# Editing a minibinder against putative Rpb8-PA

The target is putative Rpb8-PA from *Monocercomonoides exilis*.

Target sequence: MSTRAIISDIFLVTAVDSEGKRFKSVSRIEAKSDSFDFRLRLDYNCDIYNLPLGQSFSLAISPITDETLIPSYDYVMSGTVFKEEFEKPDKLVLYASFGGLLMELVGLAPHLEKIVQDDEIYLLIKKI

Starting binder: DKDIEAKFVQMASQYGEEDYKIWNFNLFRKGEFIANIELKVLDSLGLSMPEIKELAKEKYAAQ

Here is the predicted structure of the unmutated complex.
């Protein structure tokens, strides 16, 4: 296949539920990436997956039109980008919702500019 | 039946004595939501995404 993820990097979990837990089935992680210096805050379904403090994982974002990557990952959610804004002239903040599970992804504008508001995406995670 | 579309929602792998994936799909008939279906599929079956979607539709029909 020639289709590729829009974003792909390795992340390290740096915090888990640091502001407490609102829902038993939802955990919120904070993570930093290796190659592209992304910062992530992500809600995920902790009834069926686990991302503990110190876990390294591969994260990819792909368009909803490409289902080919899904079987090769451990945890995948479909969702919609509902907001994108500049934090600084060279930094973007991307917000997405995966059926109510929220993501905040911060990174350099060249790395995030191809993803825009109202895009439907997959978030794909695999433990390393 | 023929008019049912399965749209992917979420998947998570489960590792243990037997590896499987928990799949979640929303089913639509002619664009109208009709059901949310969760199913467990063993990795050893080697099923493709289209085959897993058909299992979701079959599970719905059996309810």
């Amino acid at each position: 296949m020639s289709t590729r993820a829009i974003i792909s990097d390795i992340f390290l979990v740096t915090a888990v539920d640091s502001e407490g837990k609102r829902f038993k089935s939802v955990s919120r992680i904070e993570a930093k990436s290796d190659s592209f210096d992304f910062r992530l805050r992500l809600d995920y379904n902790c009834d069926i997956y686990n991302l503990p403090l110190g876990q390294s994982f591969s994260l990819a974002i792909s368009p909803i039109t490409d289902e080919t990557l899904i079987p090769s990952y451990d945890y995948v959610m479909s969702g919609t980008v509902f907001k994108e804004e500049f934090e600084k002239p060279d930094k973007l903040v991307l917000y997405a919702s995966f059926g109510g599970l929220l993501m905040e992804l911060v990174g350099l504008a060249p790395h995030l500019e191809k993803i825009v508001q109202d895009d439907e995406i997959y978030l794909l995670i695999k433990k390393i | 039946d023929k008019d049912i579309e399965a749209k992917f929602v979420q998947m998570a792998s489960q590792y243990g004595e037997e590896d499987y994936k928990i799949w979640n799909f929303n089913l639509f008939r002619k664009g109208e939501f009709i059901a949310n279906i969760e199913l467990k599929v063993l990795d050893s079956l080697g099923l493709s995404m289209p085959e897993i979607k058909e299992l979701a539709k079959e599970k719905y029909a059996a309810q």

Every structure and outcome here is predicted; nothing has been measured.

## The binder's strands

The first variant changes binder methionine 11 to leucine. With this edit in place, the binder is predicted to fall far short of the incumbent, the best design so far and here the starting one. Met11, in the binder's first strand, lies against target Ile70, Asp74 and Val76 and pairs its backbone with Val76. Leucine keeps all of this and adds target Tyr75. Although binder Tyr15 stops packing against target Asp74, the contacts hardly explain so large a loss.

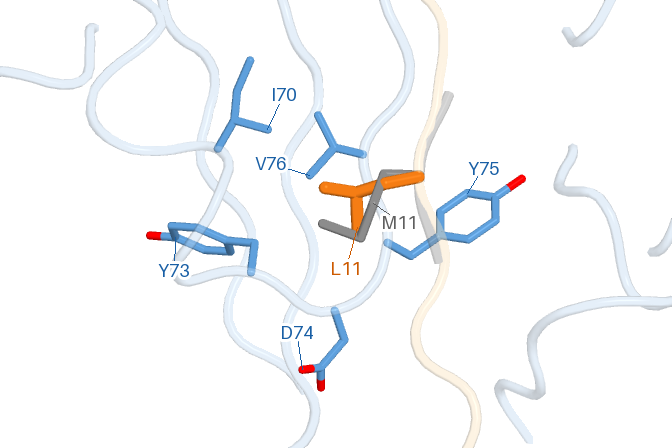
Methionine 11 (gray) to leucine (orange), with target residues including Ile70, Asp74 and Val76 in blue. These views use one predicted model apiece and draw its polar contacts as dashes; the text follows the consensus of the predictions, so the two can differ.

The next variant changes phenylalanine 8 to leucine, methionine 11 to alanine and serine 13 to glycine. Predicted affinity stays about level with the incumbent, which is kept. Binder Leu8 retains target Ile70 and Tyr122 but loses Val76, while positions 11 and 13 keep only their backbone hydrogen bonds. New bonds from binder Lys21 to the backbone of target Pro71 and Tyr73 may compensate.

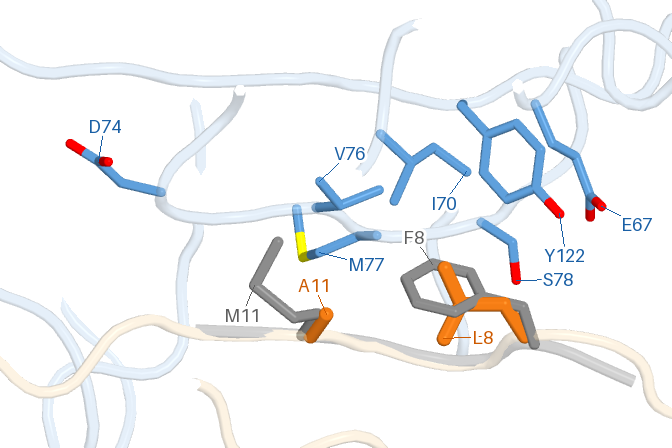
Phenylalanine 8 to leucine and methionine 11 to alanine, near target Ile70, Val76 and Tyr122.

Changing isoleucine 22 to asparagine, the modeling suggests, greatly loosens binding. Ile22, in the binder's second strand, rests against target Ile48, whereas the variant has no reliable pose. A polar amide is probably a poor partner for that hydrocarbon side chain.

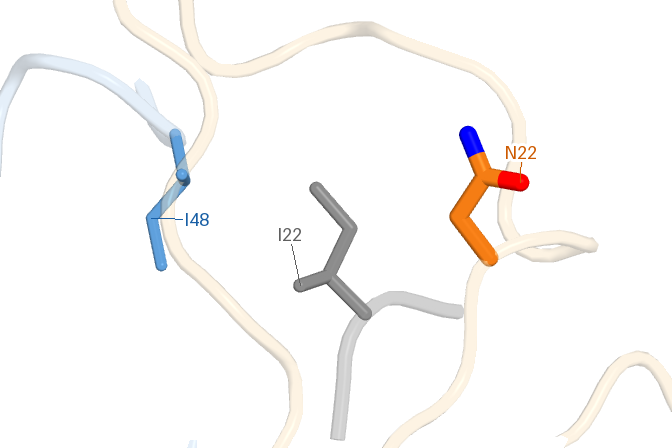
Isoleucine 22 to asparagine, overlaid on the earlier pose beside target Ile48.

If phenylalanine 8 to isoleucine, methionine 11 to tyrosine and lysine 21 to isoleucine were combined, binding would be expected to weaken. Binder Ile8 keeps target Tyr122 but loses Ile70 and Val76. Binder Tyr11 gains a hydrogen bond to the backbone of target Tyr73, and position 21 gives up its glancing contacts. Binder Trp23 also leaves target Ile70, so poorer coverage of that residue may contribute.

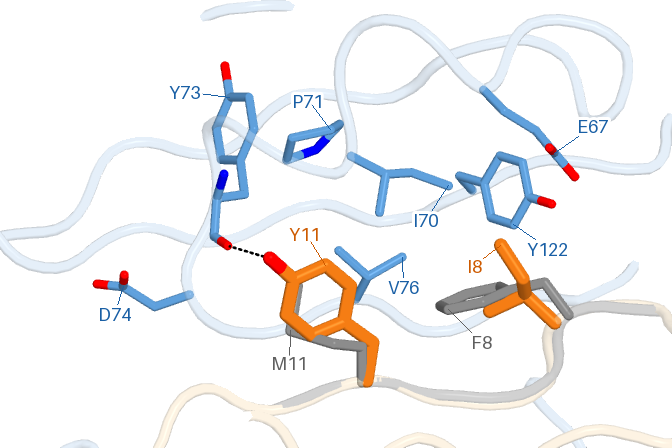
Methionine 11 to tyrosine and phenylalanine 8 to isoleucine, near target Ile70, Tyr73 and Tyr122.

With methionine 11 to phenylalanine, alanine 12 to valine and lysine 21 to methionine in place, the binder is predicted to trail the incumbent badly. Binder Phe11 still reaches target Ile70 and Val76, but binder Val12 loses target Tyr75. Hydrogen bonds from binder Val9 to target Ser78 and from binder Gln14 to target Ile48 disappear, suggesting that the added bulk unsettles the strand.

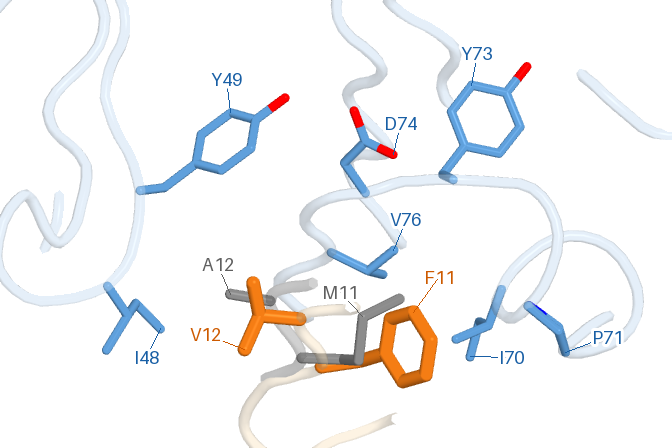
Methionine 11 to phenylalanine and alanine 12 to valine, near target Ile48, Ile70 and Val76.

## The first strand's end and the adjoining loop

For tyrosine 15 to proline, predicted affinity is greatly diminished. Binder Tyr15 packs against and hydrogen-bonds to target Asp74; with proline, the binder cannot be placed with confidence. Proline restricts the backbone and lacks an amide hydrogen, so it may distort this loop.

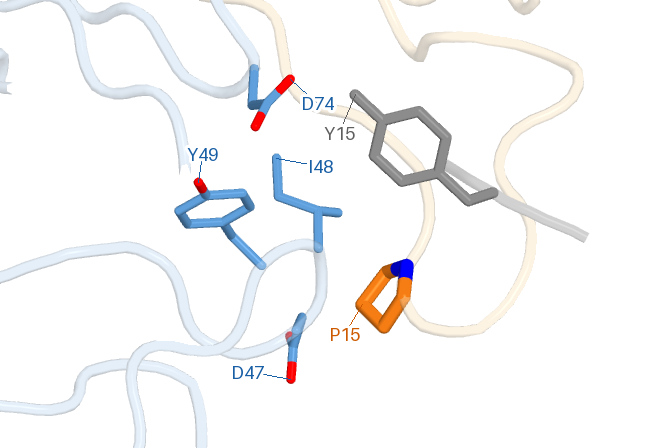
Tyrosine 15 to proline, overlaid on the earlier pose near target Ile48 and Asp74.

Another variant combines methionine 11 to tyrosine, alanine 12 to glutamine and glutamine 14 to asparagine. The modeling suggests much looser binding. In the incumbent, Ala12 sits against target Ile48 and Tyr75, and binder Gln14 reaches the backbone of target Ile48. Crowding at 12 or shorter reach at 14 could matter, but the pose is too uncertain to tell.

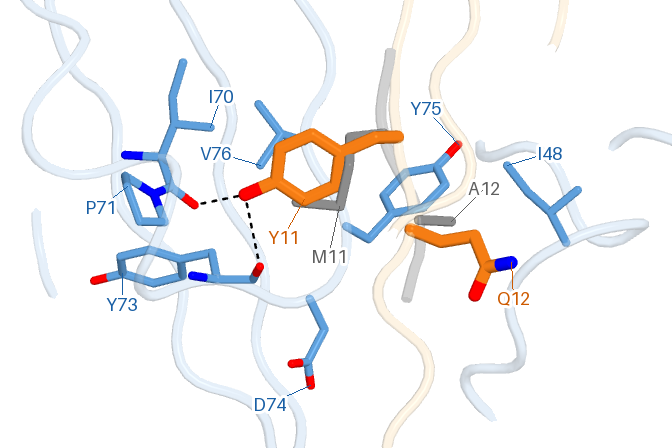
Methionine 11 to tyrosine and alanine 12 to glutamine, near target Ile48, Tyr75 and Val76.

If the edit were aspartate 19 to serine, binding would be expected to improve, and this variant becomes the incumbent. Neither side chain at this binder loop position touches the target consistently, so contacts do not explain the gain. Removing a negative charge might ease the approach to an acidic target, or serine might simply suit the loop.

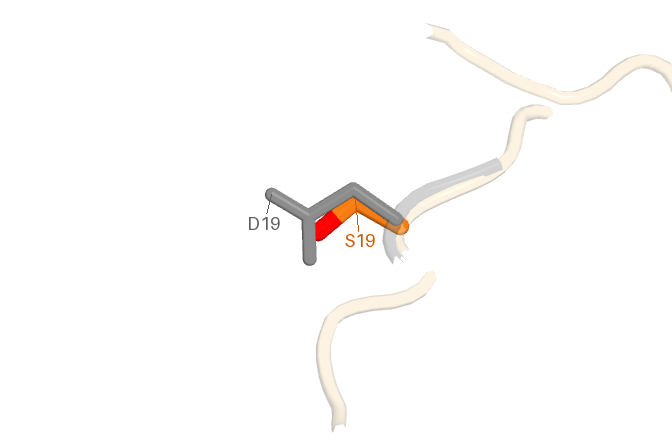
Aspartate 19 to serine, with no target residue close enough to draw.

## Around target Ile70 and Tyr122

With lysine 7 to histidine, phenylalanine 8 to tryptophan and serine 13 to arginine added to the Ser19 design, predicted binding drops far below the incumbent's. Binder position 7 remains out of steady contact, Trp8 loses target Met77, and binder Arg13 gains bonds to the backbone of target Ile70 and Tyr73. Meanwhile binder Gln10 loses its bond to target Tyr75, and binder Met11 leaves target Ile70. New contacts need not repay those displaced.

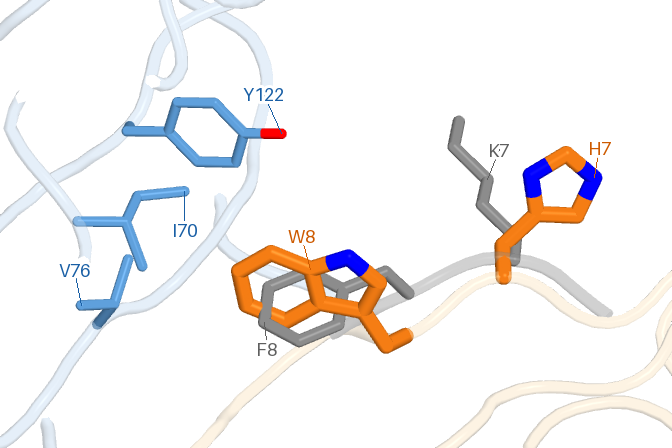
Phenylalanine 8 to tryptophan and lysine 7 to histidine, with the old binder overlaid on the new pose near target Ile70, Val76 and Tyr122.

For phenylalanine 8 to glutamine, valine 9 to glutamine and tyrosine 15 to asparagine, computed affinity falls sharply. Binder Gln8 gains a bond to the backbone of target Val76 but forfeits the ring's packing against target Ile70, Val76, Met77 and Tyr122. Binder Asn15 loses target Asp74. Uncovering the hydrophobic patch is a plausible cause, though no edit is isolated.

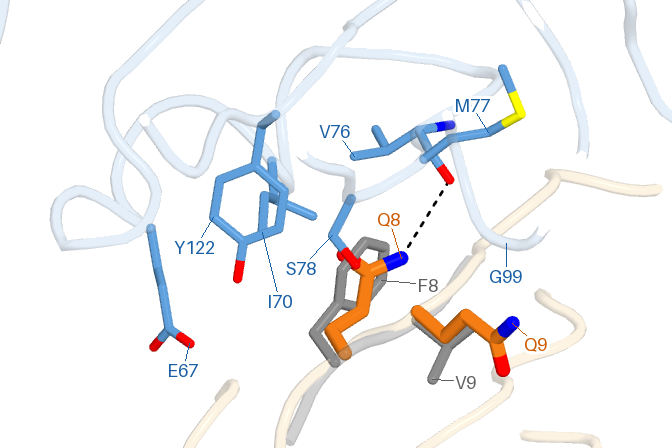
Phenylalanine 8 to glutamine and valine 9 to glutamine, near target Ile70, Val76, Ser78 and Tyr122.

The modeled complex suggests that phenylalanine 8 to leucine, glutamine 14 to isoleucine and tryptophan 23 to phenylalanine together leave binding about unchanged, so the incumbent stays. Binder Leu8 still covers target Ile70 and Tyr122. Binder Ile14 cannot make glutamine's hydrogen bond and only grazes target Ile48, as binder Phe23 does target Ile70. These losses seem tolerable in this combination.

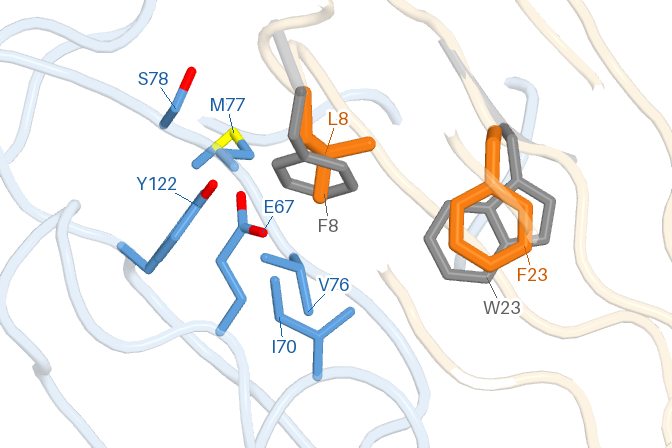
Phenylalanine 8 to leucine and tryptophan 23 to phenylalanine, near target Ile70 and Tyr122.

If lysine 2 to asparagine, phenylalanine 8 to leucine and glutamate 51 to glutamine were made together, predicted binding would improve. All three enter the new incumbent. Binder positions 2 and 51 have no lasting target contact before or after, while Leu8 keeps target Ile70 and Tyr122 but releases Val76 and Met77. Binder Met11 also loses target Ile70. The contacts do not account for the gain, and no single edit can take credit.

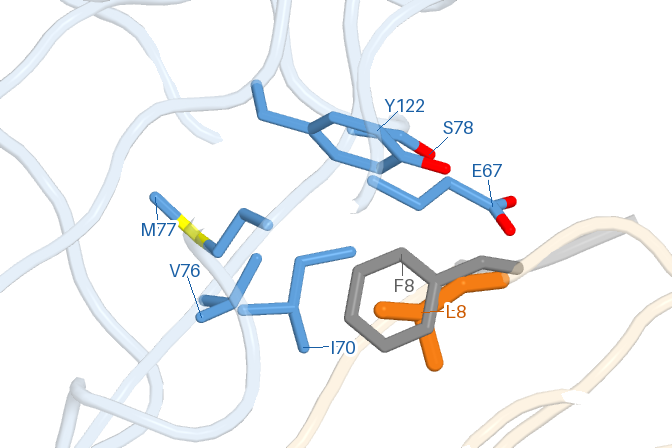
Phenylalanine 8 to leucine, near target Ile70, Val76, Met77 and Tyr122.

## Polar contacts along the interface

With tyrosine 15 to aspartate in place, the modeled binder roughly matches the incumbent, and the edit is not kept. The hydrogen bond to target Asp74 vanishes at little apparent cost. This supports the inference that proline's difficulty here lies in backbone shape.

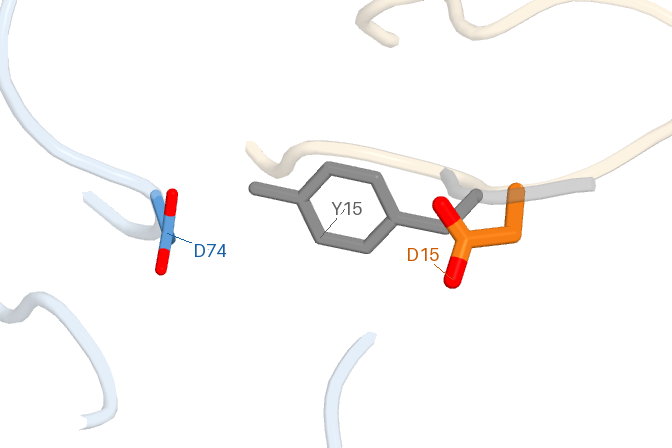
Tyrosine 15 to aspartate, beside target Asp74.

For glutamine 10 to histidine, predicted affinity is roughly retained, and the incumbent stands. Binder Gln10 hydrogen-bonds to target Asn45 and Tyr75 and packs against Ile48 and Tyr75. Histidine merely brushes target Ile48, Val76 and Met77, so the contacts leave this tolerance unexplained.

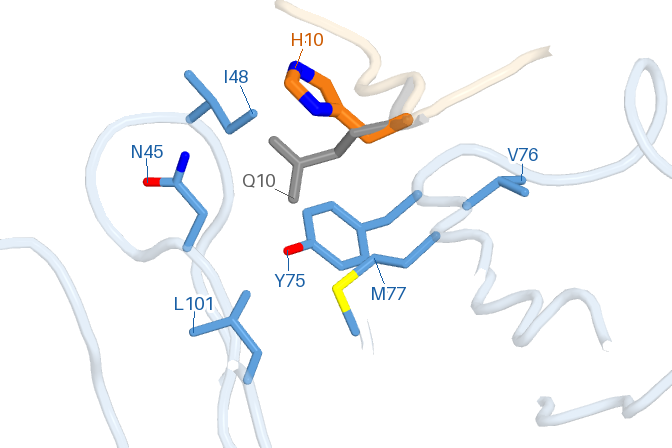
Glutamine 10 to histidine, near target Asn45, Ile48, Tyr75 and Met77.

Combining glutamine 10 to serine, methionine 11 to arginine and tyrosine 15 to asparagine greatly loosens binding in the modeled complex. Binder Ser10 touches only target Met77, binder Asn15 loses target Asp74, and binder Trp23 leaves target Ile70. Binder Arg11 trades packing for hydrogen bonds to the backbone of target Ile70, Tyr73 and Asp74. Placing its charge beside hydrophobic residues may cost more than those bonds return.

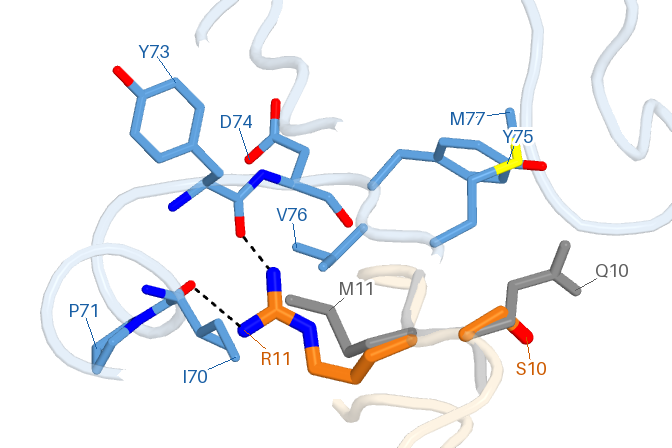
Methionine 11 to arginine and glutamine 10 to serine, near target Ile70, Tyr73, Asp74 and Met77.

If lysine 53 to histidine were made in the binder's helix, binding would be expected to change little, and the edit is not adopted. A salt bridge to target Glu67 becomes a hydrogen bond, and binder Met49 gains target Pro71. A polar partner may be enough for that carboxylate.

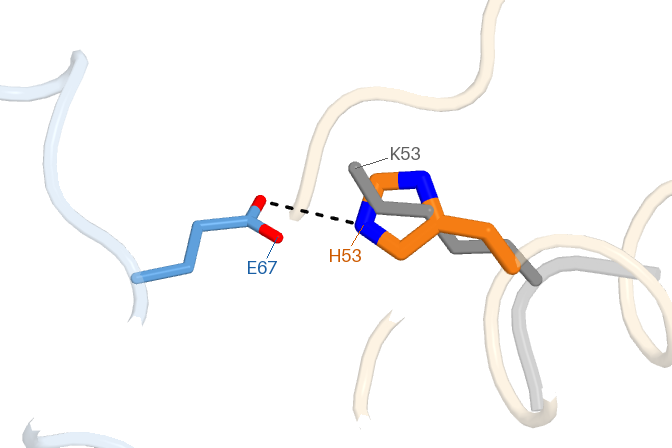
Lysine 53 to histidine, beside target Glu67.

## The whole interface

The best design carries lysine 2 to asparagine, phenylalanine 8 to leucine, aspartate 19 to serine and glutamate 51 to glutamine. It is predicted to bind far better than the start, with a confidently modeled interface.

Final binder: DNDIEAKLVQMASQYGEESYKIWNFNLFRKGEFIANIELKVLDSLGLSMPQIKELAKEKYAAQ

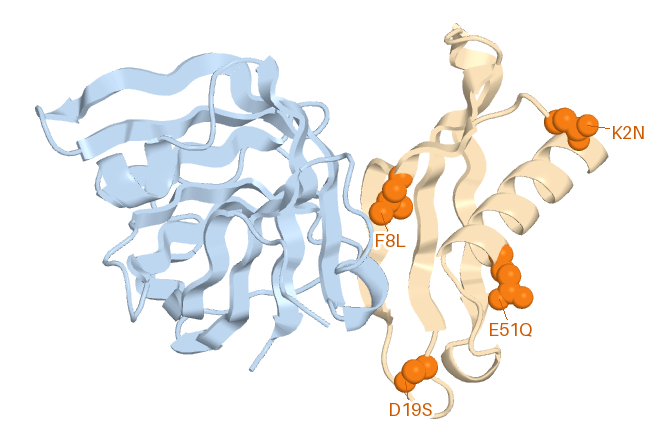
The final complex, with the target pale blue, the binder pale orange and side chains that differ from the start as orange spheres.

The predictions favor a binder strand whose backbone at positions 9, 11 and 13 pairs with target Ser78, Val76 and Asp74. Around it, they favor leucine or phenylalanine at binder position 8 against target Ile70 and Tyr122, methionine at 11 over target Val76, and a small alanine at 12 and hydrophobic isoleucine at 22 against target Ile48. Away from direct contact, they prefer serine to aspartate at 19. The polar contacts of binder positions 10, 14, 15 and 53 appear more negotiable.

They argue against leucine at 11, proline at 15 and asparagine at 22, each tested alone. Aromatics or arginine at 11, larger residues at 12, and isoleucine, tryptophan or glutamine at 8 also look unfavorable, though that evidence comes only from combined edits.